# Tuning an antibody Fv against glutaredoxin-3

The starting design is an antibody Fv that sits with its heavy-chain CDR-H2 and CDR-H3 loops and its light-chain CDR-L3 loop against bacterial glutaredoxin-3.

Target sequence: MARDVTVYTTSTCPHCSHVKEFLSQKGVRFKEFNVADDERARDEMVRKTGRMAVPTIIVDGHVVVGFNRSELEKLLMQ

Starting design: VH: QVQLVQSGAEVAKPGTSVKLSCKASGYDFTGYSIQWVKQRPGQGLEWIGTIYPLFNWTGYAQKFQGKATLTADKSSKTVYMHLSSLASEDSAVYYCARIGIEGIYGMDYWGQGTSVTVSS VL: DIVMTQSHLSMSTSLGDPVSITCKASQDINNELAWYQQKPGQSPRRLIYSASSRAIGVPDRFTGSGAGTDFTFTISSVQAEDLAVYYCQQSLRLPLTFGGGTKLEIK

Modelled complex:
Amino acid sequence: MARDVTVYTTSTCPHCSHVKEFLSQKGVRFKEFNVADDERARDEMVRKTGRMAVPTIIVDGHVVVGFNRSELEKLLMQ
Amino acid sequence: QVQLVQSGAEVAKPGTSVKLSCKASGYDFTGYSIQWVKQRPGQGLEWIGTIYPLFNWTGYAQKFQGKATLTADKSSKTVYMHLSSLASEDSAVYYCARIGIEGIYGMDYWGQGTSVTVSS
Amino acid sequence: DIVMTQSHLSMSTSLGDPVSITCKASQDINNELAWYQQKPGQSPRRLIYSASSRAIGVPDRFTGSGAGTDFTFTISSVQAEDLAVYYCQQSLRLPLTFGGGTKLEIK
């Protein structure tokens, strides 16, 4: 089954580009929402996570806030 | 050097309003949210709300909905808190503090606080 | 809302002795907890973030531990300048919430 990966970002967020590069190097497809430009994505992120933070990555329903490489690698190995 | 400089002390009558300011310097203003925290004399810290200047997003504790309104001016790197319908329980010191946009490191820099006294 | 409880309003200790301050969250907050020190007449200062990481410039005698719901802040050898109120604060979900504070007094 395809992995469900969503990334919430802004254009000026330095760690956001690091997350996207990491996922791309791992060959992981993901949906990206820019929360600075997309009010619906902002509201959805707050509803799903209870916080306004970027980058936020959701891997098969599991929330990772910030670029936590070791946590992301753990989730992606499952 | 990161600084959050708050406006001066306020004395106000009940039923009026006040607007407090918090001017940021020494860092990328849009990379951080600004928190507002209330402390009544001899009491603990109470979170009021947050503003993200990058996209002008605000969130409030339920107790402060309708009482406090947060706004930001990106050109002056200043956040404002408007307190309405002032009452004696609004007499407190009000702090601003920043949290990085990742939201995980707590409030690393605090303003010096602004005293608000509501008296008849 | 996540309620943060510090069960002791005050604690009394002697210079040079260790002291531990506890904080309990009403639900699992993983490690999303910070500790603040507030000296009389001053703004709060962050000492610990992510439950156990020391902020820059914070002396080694200050440590934090715990995860989930139970957290501890420890001063290994209390010094005179440590006289303050200590607050925990969770960052997992809005609204952000503080513990009620624990005042450290020196005998």

All structures and binding effects here come from a prediction model, so they are plausible estimates and not measurements. Binder residues carry H: or L: for the heavy or light chain, and target residues have no prefix. Numbering is sequential along each chain.

The interface centres on the target loop from G50 to V54. H:Y52, H:F55 and H:W57 gather around M52, while H:I101 and L:L94 make backbone-to-backbone hydrogen bonds with V54 and G50, respectively. L:E32 forms a salt bridge with R51, and H:I104 rests against V65. Each mutant is compared with the parent sequence, the best design up to that point.

## H:D28T

The predicted effect of H:D28T is negative. This CDR-H1 aspartate has no stable contact with the target, and the mutant cannot be placed reliably, so contacts do not explain the result.

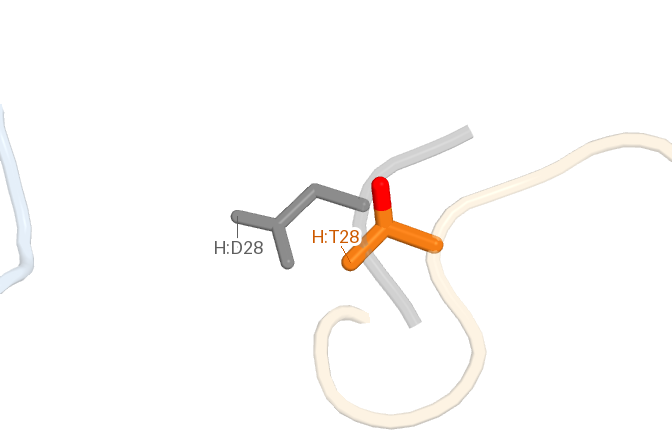
H:D28T, with no target residue near enough to draw; close-ups show old side chains in gray, new ones in orange and target residues in blue. In every panel, a dashed line is a polar contact in that particular model; some don't hold up in repeat predictions, and the text doesn't count them.

## H:Y52R + H:I101M + L:S91Y + L:L92I

Together, these mutations have a strongly negative predicted effect. In the parent, H:Y52 lies against M52 and hydrogen-bonds to its backbone, H:I101 holds V54, and both light-chain residues border R51. The mutant has no dependable pose. Disrupted packing along the central loop is a plausible cause, but no single mutation can be blamed.

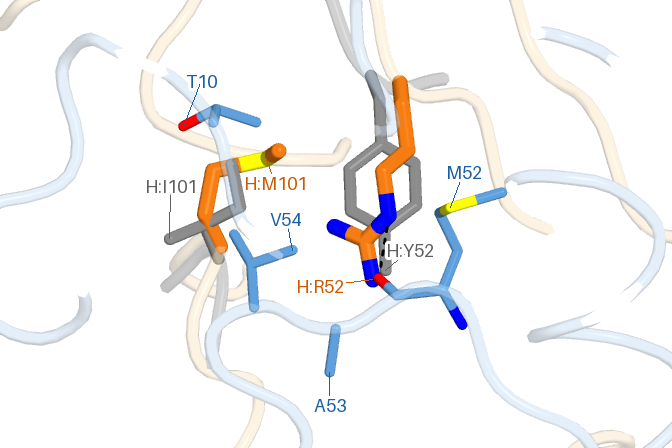
H:I101M and H:Y52R with target T10, M52, A53 and V54.

## L:L92Q

L:L92Q is predicted to be neutral. This CDR-L3 position hydrogen-bonds to R51 through its backbone, which glutamine supplies just as leucine does.

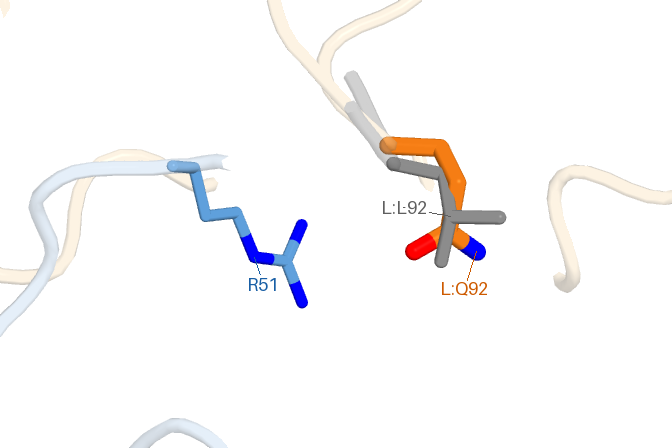
L:L92Q beside target R51.

## L:S91E

For L:S91E, the predicted effect is also neutral. Serine only grazes R51, whereas glutamate gains a backbone hydrogen bond to it. The added negative charge forms no salt bridge, which may be why it brings no benefit.

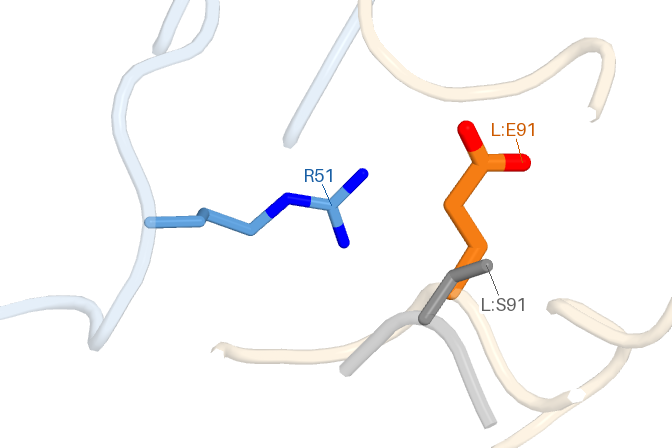
L:S91E beside target R51.

## L:L92V

L:L92V leaves predicted binding essentially unchanged. The backbone bond to R51 survives with the shorter, branched valine, again suggesting that the side chain matters little in this parent.

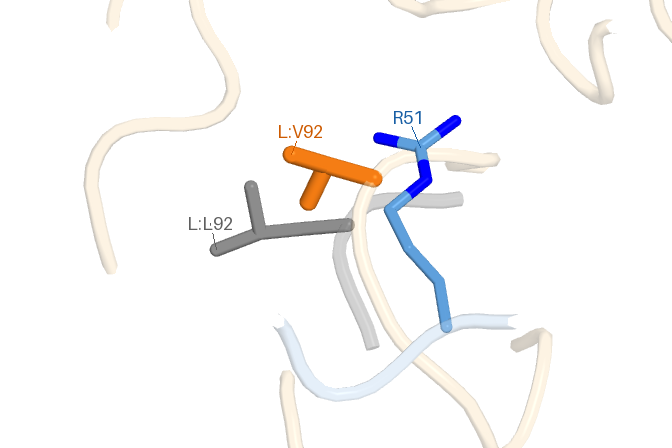
L:L92V next to target R51.

## H:W57L

With H:W57L, the predicted effect is negative. The CDR-H2 tryptophan covers V46 and M52, and without it the pose becomes uncertain. Leucine is hydrophobic too, but probably too small to replace the broad indole ring.

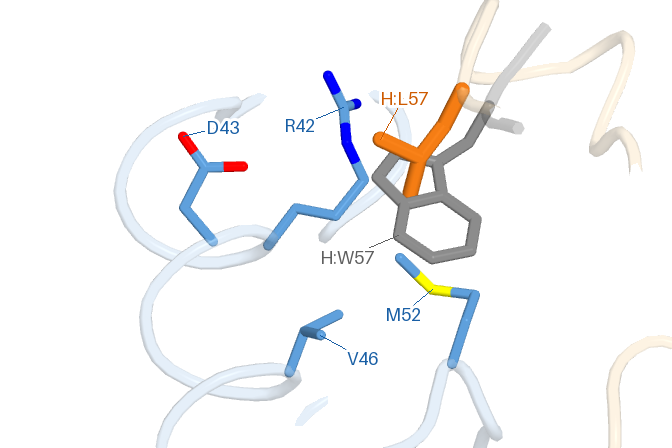
H:W57L with target R42, D43, V46 and M52.

## H:I99R + H:G100S + L:S53T

This combination comes out neutral in the prediction. None of the original residues contacts the target steadily, nor do the new serine and threonine. H:R99 brings a positive charge close to R51, which loses its salt bridge with L:E32 and its packing with L:L94. New contacts may compensate: H:L54 meets A36, and the H:E102 backbone bonds to R51. The starting design remains the parent sequence.

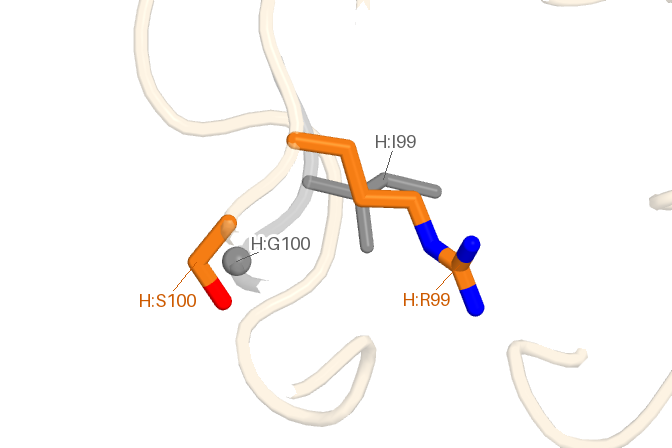
H:I99R and H:G100S, with no target residue close enough to show.

## H:G31L + H:Y52F + L:S91T

The predicted effect of this set is positive, and it becomes the parent sequence. In CDR-H1, H:L31 reaches T12, where glycine had no lasting contact. H:F52 stays against M52 while giving up the tyrosine's hydrogen bond, and L:T91 gains a backbone bond to R51. Elsewhere, H:I101 picks up C13 and H:F55 loses V35. Added nonpolar contact may outweigh the lost hydroxyl, though the contributions cannot be separated.

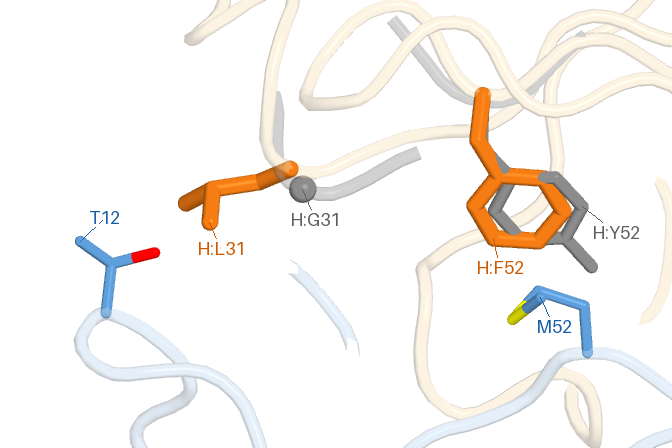
H:Y52F and H:G31L with target T12 and M52.

## H:I104V

Shortening a CDR-H3 side chain with H:I104V has a neutral predicted effect. Isoleucine rests on V65, while valine only brushes V65 and R51, so that packing seems to contribute little.

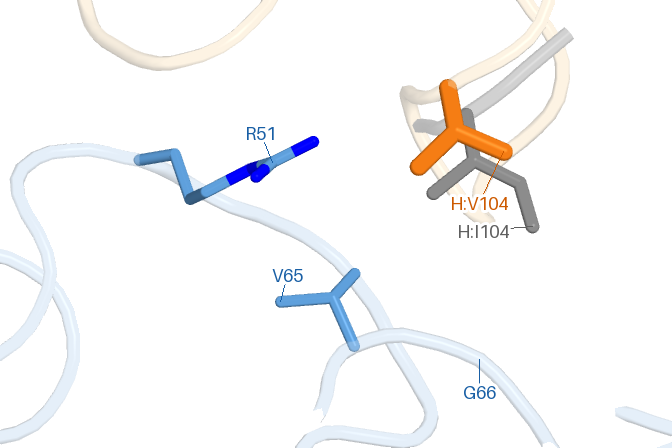
H:I104V near target R51, V65 and G66.

## L:L94Y

L:L94Y has a strongly positive predicted effect and joins the parent sequence. Tyrosine keeps the backbone bond with G50 and the contact with R51, and also lies against M52 and hydrogen-bonds to its backbone. A flat ring with a polar tip appears well suited to a loop offering both long side chains and exposed backbone.

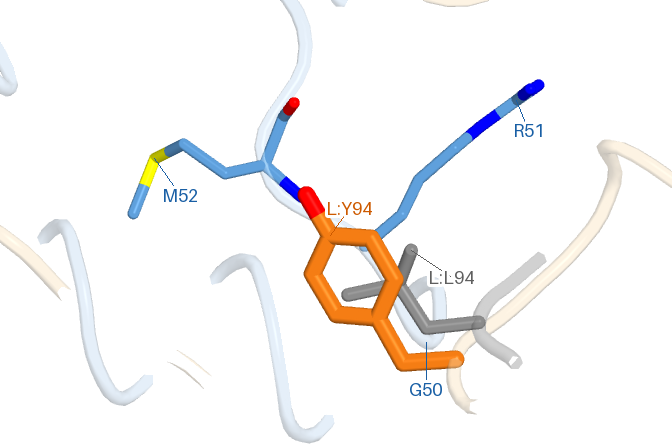
L:L94Y against target G50, R51 and M52.

## L:R93F

At the neighbouring position, the predicted effect of L:R93F is negative. Arginine sits against G50 in the current parent, whereas phenylalanine contacts T49. A flexible, polar side chain may suit this loop edge better than a rigid ring, but the contact shift alone does not settle the reason.

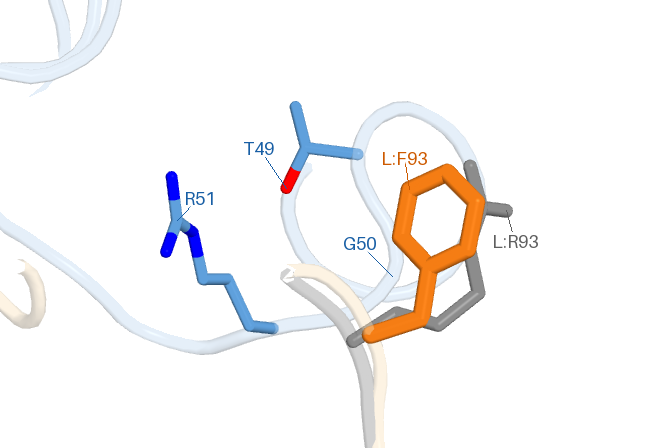
L:R93F with target T49, G50 and R51.

## H:I101V + H:G103R + H:I104L + L:L92I

The prediction for this mutant is strongly negative. H:V101 retains V54 but loses C13. H:R103 gives up glycine's backbone bond to R51 and merely skims V65 through N68, while H:L104 contacts R51 instead of V65. L:I92 keeps its backbone bond.

Although H:E102 gains contacts with P55, G66 and F67, H:L31 leaves T12 and L:T91 loses its bond to R51. Such widespread changes suggest that a reshaped CDR-H3 disturbs the wider fit.

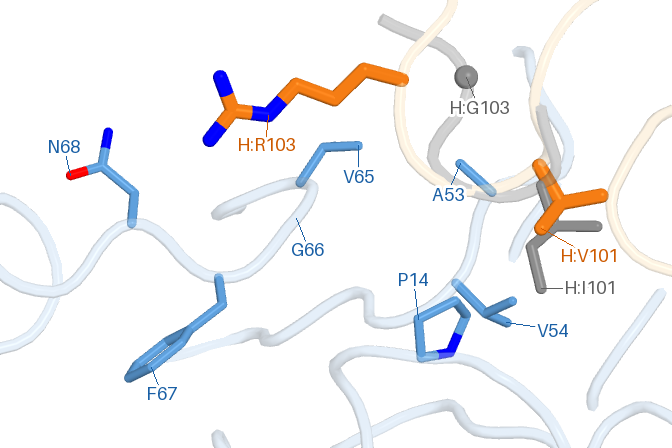
H:I101V and H:G103R with target P14, A53, V54 and V65 through N68.

## L:L92R

On its own, L:L92R is neutral in the prediction and is not kept. Like glutamine and valine, arginine simply preserves the backbone bond to R51.

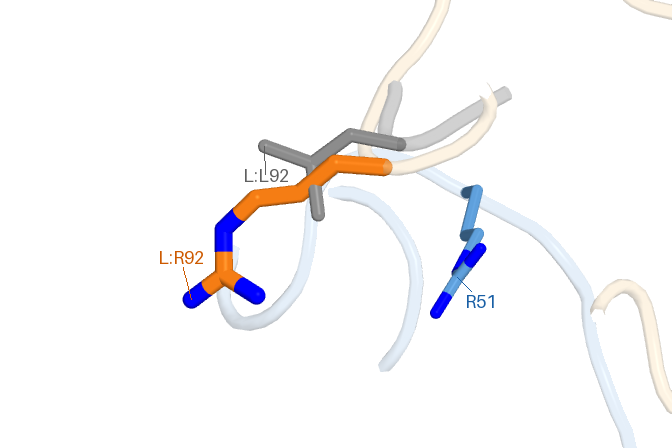
L:L92R beside target R51.

## H:I99E + H:M107L + L:E32L + L:L92R

Here the predicted effect is positive, and all four mutations enter the parent sequence. R51 changes salt-bridge partners, from L:E32 in CDR-L1 to H:E99 in CDR-H3, where isoleucine had no steady contact. The new L:L32 settles against hydrophobic V65. L:R92 trades its bond to R51 for one to the T49 backbone and lies along V63. Heavy position 107 still makes no lasting contact, and CDR-H2 loses some packing with T10, V35 and R42.

Since L:L92R alone is neutral, the gain presumably needs other members of the set. One reading is that relocating the acid keeps R51 paired while freeing light position 32 for nonpolar contact.

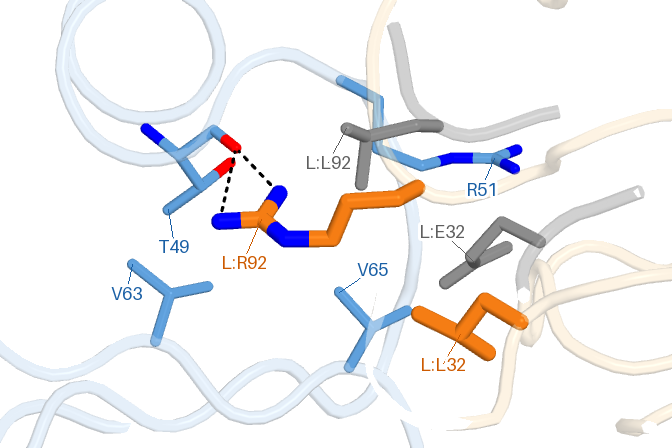
L:L92R and L:E32L with target T49, R51, V63 and V65.

## H:L31Y + L:N30Q + L:R92K + L:Y94I

These mutations give a negative predicted effect. H:Y31 still meets T12. L:Q30 replaces asparagine's hydrogen bond to E71 with packing there and a bond to the V63 backbone. L:K92 has only glancing contacts where arginine held T49 and V63. L:I94 keeps the G50 bond but loses R51 and M52, even as L:L96 moves against R51 and H:F55 regains V35. Losing the tyrosine is a likely contributor, though it is not isolated here.

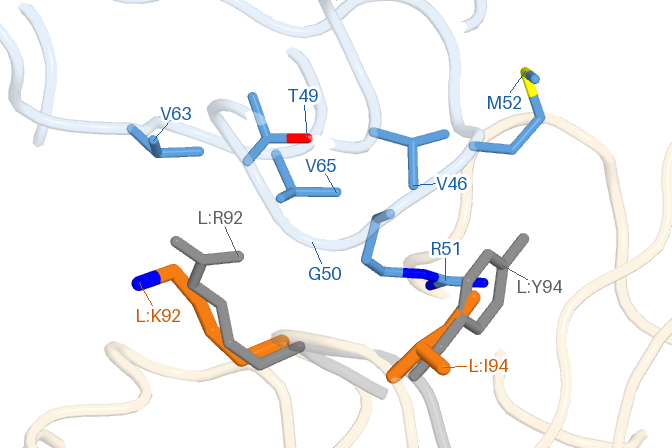
L:Y94I and L:R92K with target V46, T49 through M52, V63 and V65.

## H:E102K + H:G103L + L:Y94M

A strongly negative effect is predicted for this set. H:E102 and H:G103 touch the target only lightly in the parent; lysine now leans on H15, and leucine just grazes it. L:M94 retains G50 and R51 but not M52, and L:L32 loses V65. Extra packing elsewhere on V35 and R51 apparently does not compensate. The missing tyrosine, the charge reversal and the loss of a flexible glycine could all contribute.

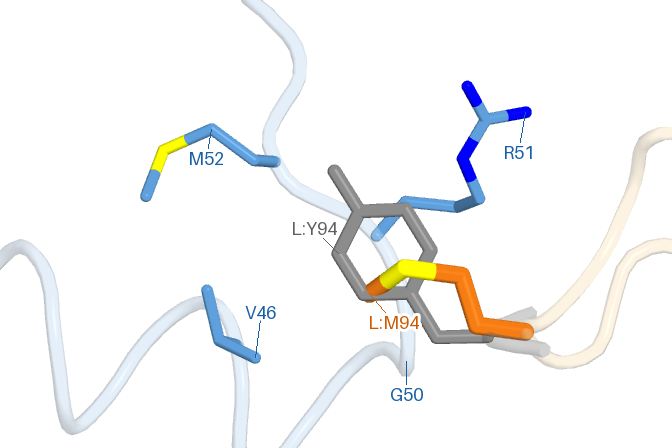
L:Y94M with target V46, G50, R51 and M52.

## H:F55W + H:I101V + L:Y94A + L:L96A

The predicted effect of this combination is strongly negative. In the parent, H:F55 fits against A36, R42 and M52, H:I101 holds V54, L:Y94 spans G50 to M52, and L:L96 brushes R51. No trustworthy pose emerges for the mutant. Enlarging one side chain while trimming the others may create both crowding and gaps.

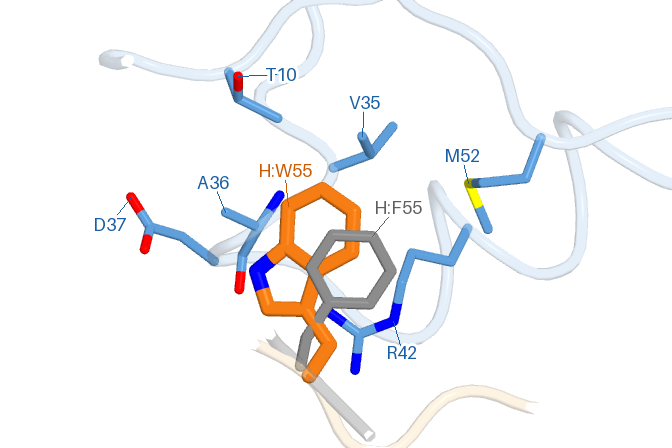
H:F55W, overlaid on the parent's pose, with target T10, V35, A36, D37, R42 and M52.

## The resulting design

The best design overall carries H:G31L + H:Y52F + H:I99E + H:M107L + L:E32L + L:S91T + L:L92R + L:L94Y. Relative to the start, the predicted effect is strongly positive, and the interface is modelled with confidence.

Final design: VH: QVQLVQSGAEVAKPGTSVKLSCKASGYDFTLYSIQWVKQRPGQGLEWIGTIFPLFNWTGYAQKFQGKATLTADKSSKTVYMHLSSLASEDSAVYYCAREGIEGIYGLDYWGQGTSVTVSS VL: DIVMTQSHLSMSTSLGDPVSITCKASQDINNLLAWYQQKPGQSPRRLIYSASSRAIGVPDRFTGSGAGTDFTFTISSVQAEDLAVYYCQQTRRYPLTFGGGTKLEIK

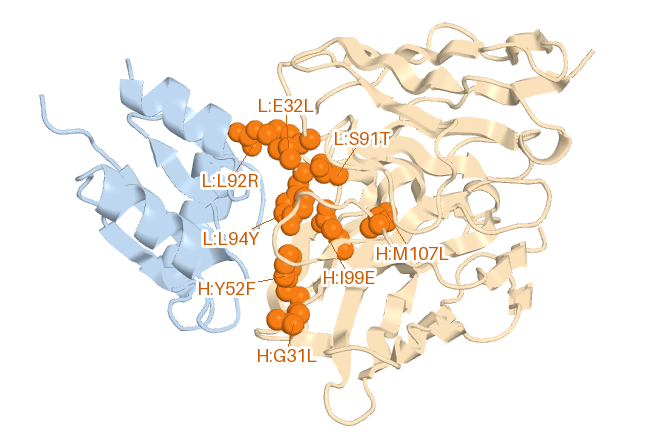
The final complex, with the target in pale blue, the binder in pale orange and the mutated side chains as orange spheres.

## What this target wants from a binder

The predictions favor a binder that pairs with the backbone of G50 and V54, through L:Y94 and H:I101, and surrounds M52 with the aromatic rings of H:F52, H:F55, H:W57 and L:Y94. Tyrosine at light position 94 is the clearest individual gain. The favored combinations also give R51 an acidic partner, H:E99, and set H:L31 against T12 and L:L32 against V65. Light position 92 accepts varied side chains, with arginine reaching T49 and V63 in the final setting.

The predictions argue against shrinking H:W57 to leucine, replacing L:R93 with phenylalanine, or changing H:D28 to threonine despite its lack of contacts. Combinations that remove L:Y94, alter H:I101 or put bulk at H:G103 also fare poorly, so those residues are safest retained.